Side-chain swaps in a minibinder against a heavy metal-binding domain-containing protein

The starting design was a 64-residue minibinder that laid two helices against a helix and a neighbouring strand of its target, a heavy metal-binding domain-containing protein from Carnobacteriaceae. All structures and binding effects described here were computed, and none was measured.

Target sequence, possibly a single domain of the protein: MMLLTTTEHVVGYTIQKYCDVVFGEMMGFVEGLVDVAMDETELSDIREAAYLEMCMKASDLDANGIIGIRVHYQLLACGKVFVSCCGTAVKIEKA

Starting binder sequence: SEVEAHVRKSAPLIRFQLKLLKQVEENGNDPVAKASILRMIRFHIRQAGKAGGPKAVERLLSLV

Co-folded model of the target and the binder:
Amino acid sequence: MMLLTTTEHVVGYTIQKYCDVVFGEMMGFVEGLVDVAMDETELSDIREAAYLEMCMKASDLDANGIIGIRVHYQLLACGKVFVSCCGTAVKIEKA
Amino acid sequence: SEVEAHVRKSAPLIRFQLKLLKQVEENGNDPVAKASILRMIRFHIRQAGKAGGPKAVERLLSLV
């Protein structure tokens, strides 16, 4: 499975290859976004979908990890949220 | 269109999730992992419905 981290290194692993920068993004609807009862499950699902796209692109590069992950959220009109993420696709091995 | 763009983005992600599902089934068949994958597939379908109703869902499924 793909290892995901916000850090630049994983203890016990060495980076064998820096493959490329990878991005994922997803726009979706979140009910209750404009009130106090926002459904955090829907927002989490949109983020997970953005991660999935990032993972798919990393997998296409034969990576087994993504490091330095950053996530950004943008609220849009009509209950929509745009989530984007990026990271560096890498090949890692146990040290 | 916005609806078609959403459908075209979602279809390859569902196909990737189906590939992961096969891998989980072949590597221990963990029911928690399978449930998580299926939840994401349903999320994509639900979001297509919110974007363009039943026609968008039908279009999405035809591409998967």
């Amino acid at each position: 499975m793909m290892l995901l981290t916000t850090t630049e290194h994983v203890v016990g692993y060495t980076i064998q290859k820096y493959c490329d920068v990878v991005f994922g993004e997803m726009m979706g609807f979140v009910e209750g976004l404009v009130d106090v009862a926002m459904d955090e499950t829907e927002l989490s699902d949109i983020r997970e979908a953005a991660y999935l796209e990032m993972c798919m692109k990393a997998s296409d590069l034969d990576a087994n990890g993504i490091i330095g992950i950053r996530v950004h959220y943008q609220l849009l009109a009509c209950g929509k949220v745009f989530v984007s993420c990026c990271g560096t696709a890498v090949k890692i091995e146990k040290a | 269109s916005e609806v078609e763009a959403h459908v075209r983005k979602s279809a390859p992600l569902i196909r990737f999730q189906l590939k992961l599902l096969k891998q989980v089934e072949e590597n221990g068949n963990d029911p928690v992992a399978k449930a998580s994958i299926l939840r994401m597939i349903r999320f994509h379908i639900r979001q297509a419905g919110k974007a363009g109703g039943p026609k968008a869902v039908e279009r999405l499924l035809s591409l998967v």

On the binder's first helix, Leu13 and Phe16 covered target Leu52 and Met56, while Lys9 paired with target Glu25 and Glu53. On the second, Met40 and Phe43 met target Ala49, Gln47 reached the target strand, and Arg39 and Lys50 formed salt bridges with target Asp45 and Glu42, respectively. Each design was compared with the parent sequence, meaning the best obtained up to that point, and only swaps that improved on it were carried forward.

The first design, p.Gln17Ser, came out ahead in the prediction and became the parent sequence. Gln17, on the first helix, had rested against target Leu52, which serine only grazed. Binder Phe43 and His44 gained contact with target Met26, and binder Met40 with target Asp45, suggesting that the smaller side chain let the second helix settle closer.

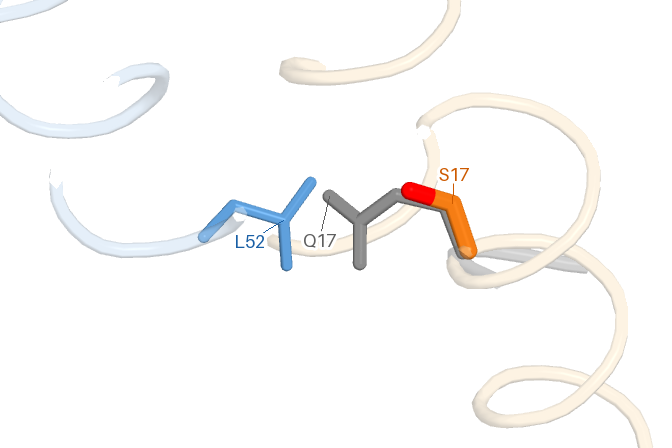
The p.Gln17Ser swap beside target Leu52, with the old side chain gray, the new one orange and the target blue. In every panel, a dashed line is a polar contact in that particular model; the text follows the consensus of the predictions, so the two can differ.

The swap p.His6Tyr was predicted to be neutral and was not kept. Histidine at this first-helix position had only brushed target Met27, whereas tyrosine lay against it and hydrogen-bonded to its backbone. The added contact brought no evident advantage in this background.

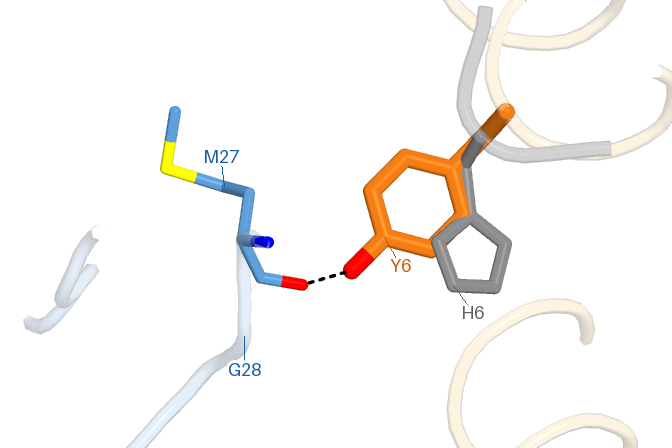
p.His6Tyr with target Met27 and Gly28.

With p.Lys9Tyr, the design was expected to be a weaker binder. Lysine had hydrogen-bonded to the backbone of target Glu25 and formed a salt bridge with target Glu53. Tyrosine still touched target Met26 and hydrogen-bonded to Glu53, but the charge pair and backbone bond disappeared, along with some contacts elsewhere. A neutral ring was probably a poor substitute for a cation between these acidic residues.

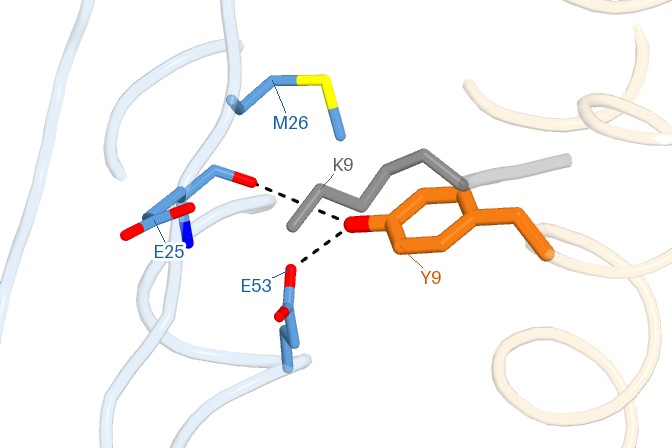
p.Lys9Tyr with target Glu25, Met26 and Glu53.

The p.Leu20Glu design came out about level in the prediction. Leu20, further along the first helix, had leaned on target Met1, while glutamate made only glancing contact with target Leu52. The leucine's packing therefore seemed to contribute little.

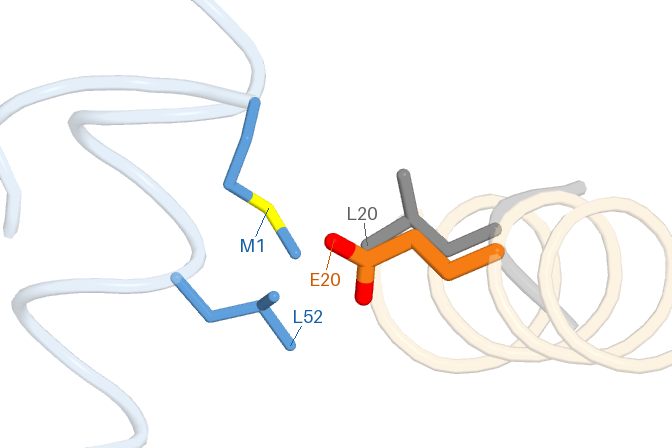
p.Leu20Glu with target Met1 and Leu52.

On the second helix, p.Lys50Thr was predicted to be neutral. Lysine had lain across target Phe29 and formed salt bridges with target Glu31 and Glu42, whereas threonine scarcely reached Phe29. Those bridges may have been worth little, as is common when water competes for charged groups.

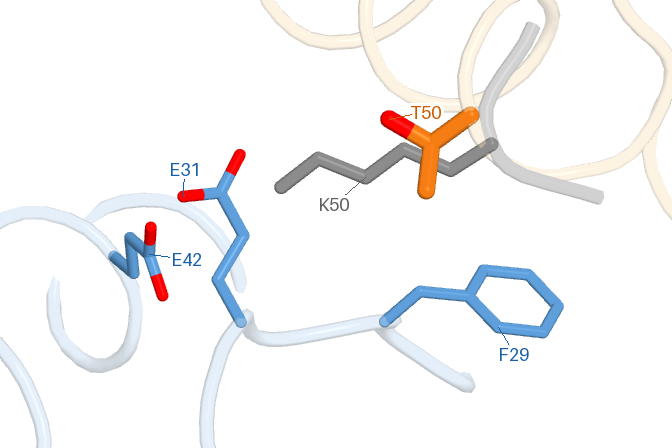
p.Lys50Thr with target Phe29, Glu31 and Glu42.

The design carrying p.Leu13Val fell far behind in the prediction. Leucine had nestled against Leu52, Glu53 and Met56 of the target helix. Valine no longer reached Glu53, and the binder's second helix lost contacts with target Met26 and Gly28. Being shorter, β-branched and less suited to a helix, valine probably filled this central site poorly.

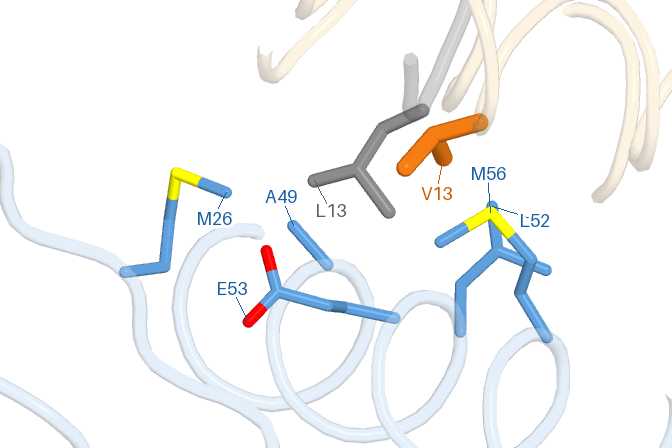
p.Leu13Val with target Leu52, Glu53 and Met56.

At the adjacent position, p.Pro12Ala was predicted to be beneficial and joined the parent sequence. Both residues only skimmed target Met56, and a few contacts were lost elsewhere, so the interface did not explain the gain. Proline lacks the amide hydrogen used in helical hydrogen bonding, and its removal may have steadied the first helix.

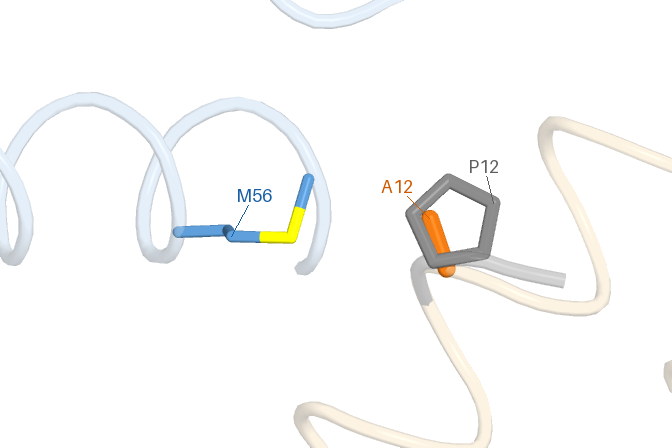
p.Pro12Ala with target Met56.

The p.His44Ser design came out behind in the prediction. From the second helix, histidine had lightly touched target Met26, Ala49 and Leu52, while serine made no lasting contact. The ring may have usefully filled space between the target's strand and helix.

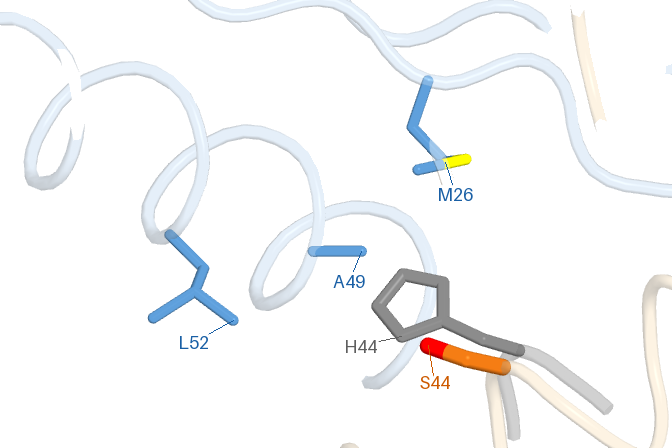
p.His44Ser with target Met26, Ala49 and Leu52.

The charge reversal p.Arg39Glu was predicted to be deleterious. Arginine's salt bridge with target Asp45 vanished, and glutamate found no partner. Binder Arg46 paired with Asp45 instead, but apparently could not offset placing a negative charge beside an acidic stretch of helix.

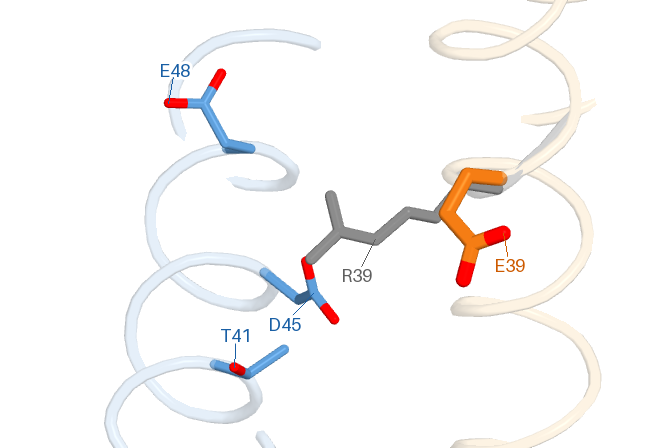
p.Arg39Glu with target Thr41, Asp45 and Glu48.

With p.Met40Gln, the design was expected to be a stronger binder, and it became the parent sequence. Methionine had packed against target Asp45, Glu48 and Ala49. Glutamine preserved the packing with the latter two and added hydrogen bonds to the backbone of Asp45 and Ala49. An amide of similar length probably suited this partly polar surface better than a thioether.

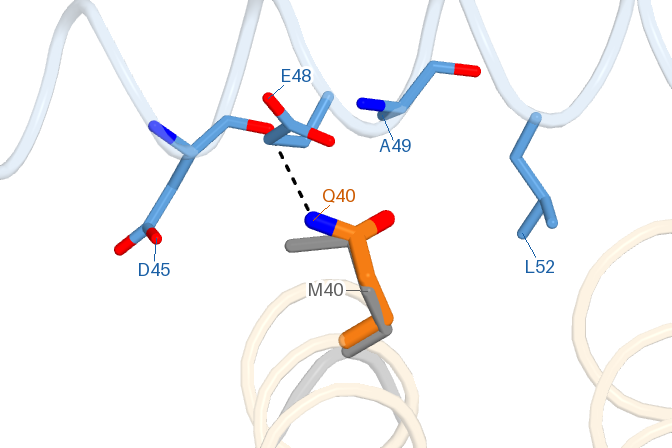
p.Met40Gln with target Asp45, Glu48, Ala49 and Leu52.

The swap p.Arg39Asp came out behind in the prediction. Like glutamate, aspartate gave up the salt bridge to target Asp45 and made no persistent contact of its own. The shared result pointed to charge, more than the length of the acid, as the likely cause.

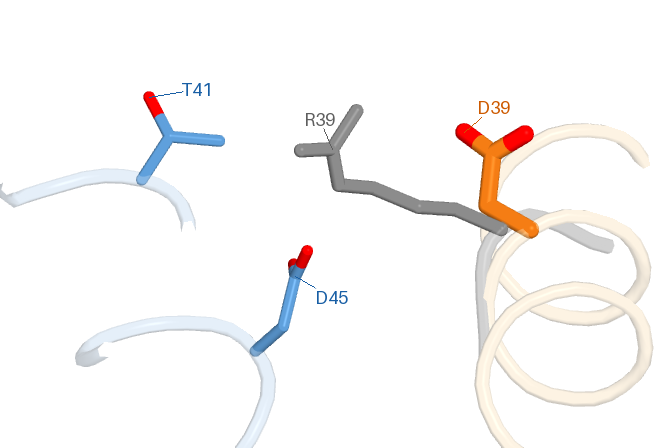
p.Arg39Asp with target Thr41 and Asp45.

On the first helix, p.Leu20Tyr was predicted to be strongly deleterious. In this parent sequence leucine only grazed target Leu52, and tyrosine made similarly faint contact with target Met1. These contacts did not account for so large a loss. Since glutamate had been tolerated earlier, the bulk of the ring was a possible cause.

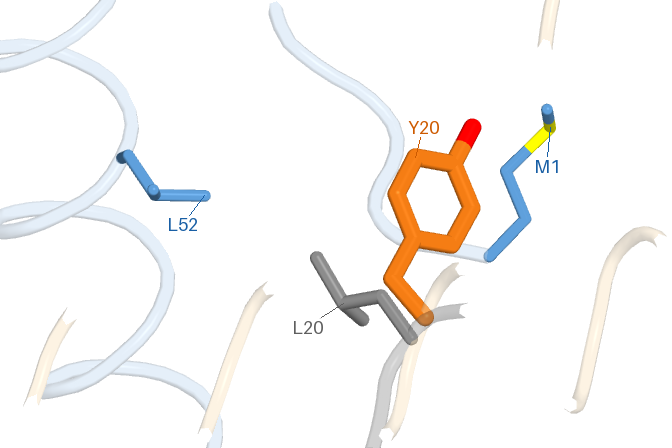
p.Leu20Tyr with target Met1 and Leu52.

The p.Ala12Phe design was expected to be a much weaker binder. Alanine by now sat against target Met56, which phenylalanine hardly touched despite its size. Taken with the proline result, this suggested a position suited to a small, helix-favouring residue.

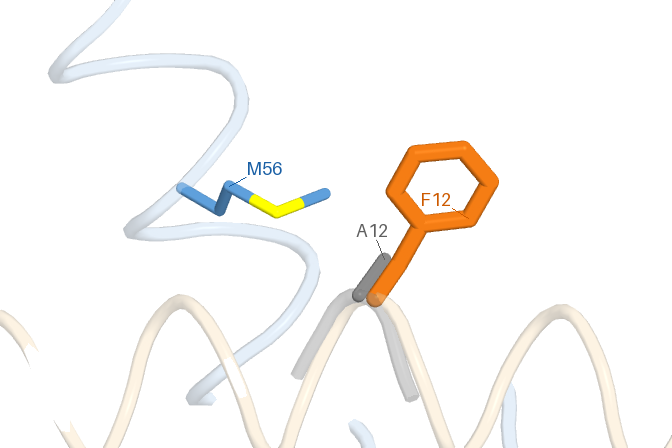
p.Ala12Phe with target Met56.

Introducing p.Gln47Asp put the design far behind in the prediction. Glutamine had stretched from the second helix to lie over target Gly28 and hydrogen-bond to the backbone of target Phe29. Aspartate merely brushed target Met27, and binder Lys50 lost its packing against Phe29. The shorter side chain probably could not span the gap, and it also brought negative charge to an acidic target.

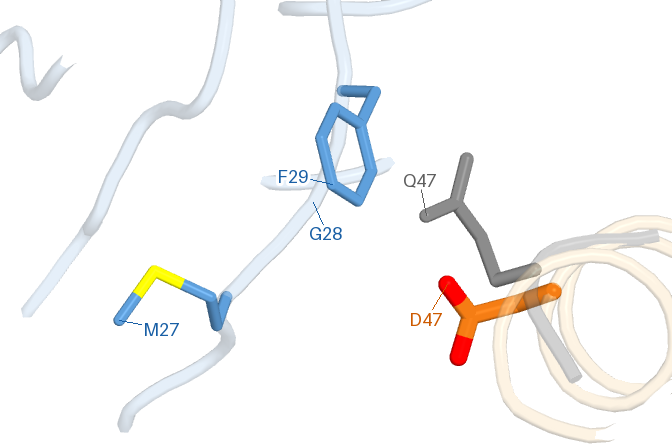
p.Gln47Asp with target Met27, Gly28 and Phe29.

The swap p.His6Tyr, now made in a parent sequence that had gained p.Pro12Ala/p.Met40Gln, came out ahead in the prediction and was kept. Histidine here already hydrogen-bonded to the backbone of target Met27. Tyrosine retained that bond and added packing against target Met26 and Met27, while binder His44 regained its contact with Met26. The earlier, neutral tyrosine had not packed against Met26, so the intervening swaps may have positioned the ring more favourably.

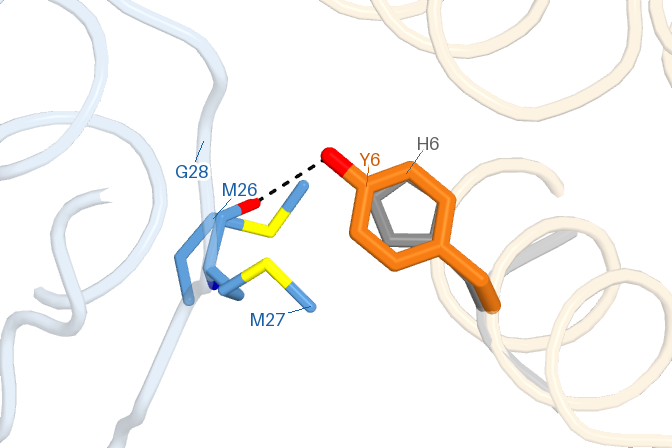
p.His6Tyr with target Met26, Met27 and Gly28.

The swap p.Lys9Leu was predicted to be highly deleterious. Leucine lay against target Met26 and Glu53 but could form neither the salt bridge to Glu53 nor the hydrogen bond to the backbone of target Glu25. Binder Phe43 and His44 also lost their hold on Met26. As with tyrosine at this position, packing seemed unable to replace the lysine's polar interactions.

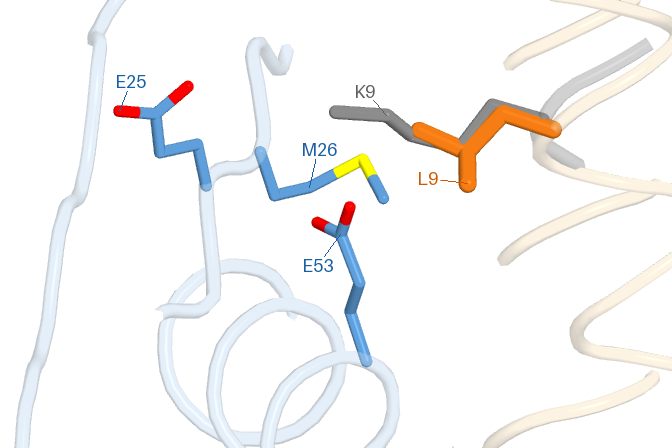
p.Lys9Leu with target Glu25, Met26 and Glu53.

The p.Gln23Glu design was expected to bind about as well as the parent sequence, which stayed unchanged. Neither side chain at this first-helix position made sustained contact with the target, which probably explained why the added charge was tolerated.

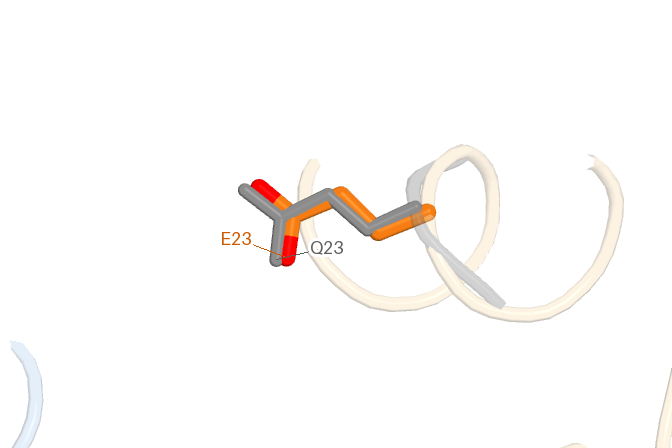
p.Gln23Glu, with no target residue close enough to be drawn.

The best design overall carried p.His6Tyr/p.Pro12Ala/p.Gln17Ser/p.Met40Gln. It came out far ahead of the starting design in the prediction, and its interface was modelled with confidence.

Final binder sequence: SEVEAYVRKSAALIRFSLKLLKQVEENGNDPVAKASILRQIRFHIRQAGKAGGPKAVERLLSLV

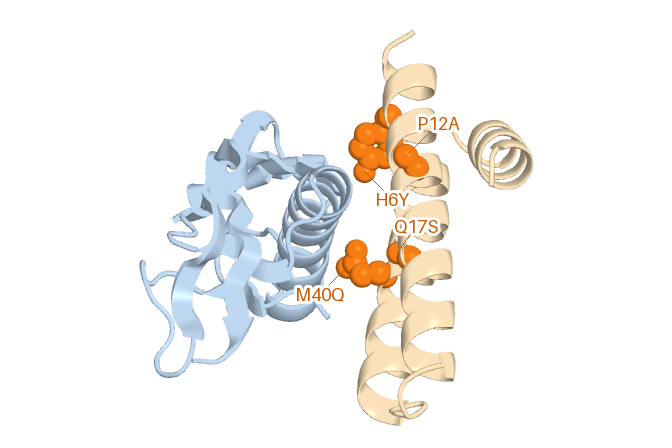
The final complex, with the target pale blue, the binder pale orange and the side chains that differ from the start as orange spheres.

Overall, the predictions favoured a hydrophobic centre bordered by backbone hydrogen bonds and positive charge. Binder Leu13 and Phe16 covered target Leu52 and Met56, and binder Phe43 lay against target Met26, Ile46 and Ala49, although neither phenylalanine was varied. Around them, the preferred binder side chains were long enough to hydrogen-bond to the target backbone: Tyr6 to Met27, Lys9 to Glu25, Gln40 to Asp45 and Gln47 to Phe29. Cations were favoured at binder positions 9 and 39, facing target Glu53 and Asp45, whereas the one at position 50 appeared dispensable. Small residues did best at binder positions 12 and 17. The predictions disfavoured uncharged replacements for binder Lys9, acids at 39, the shorter side chains tried at 13, 44 and 47, and aromatic rings at 12 and 20.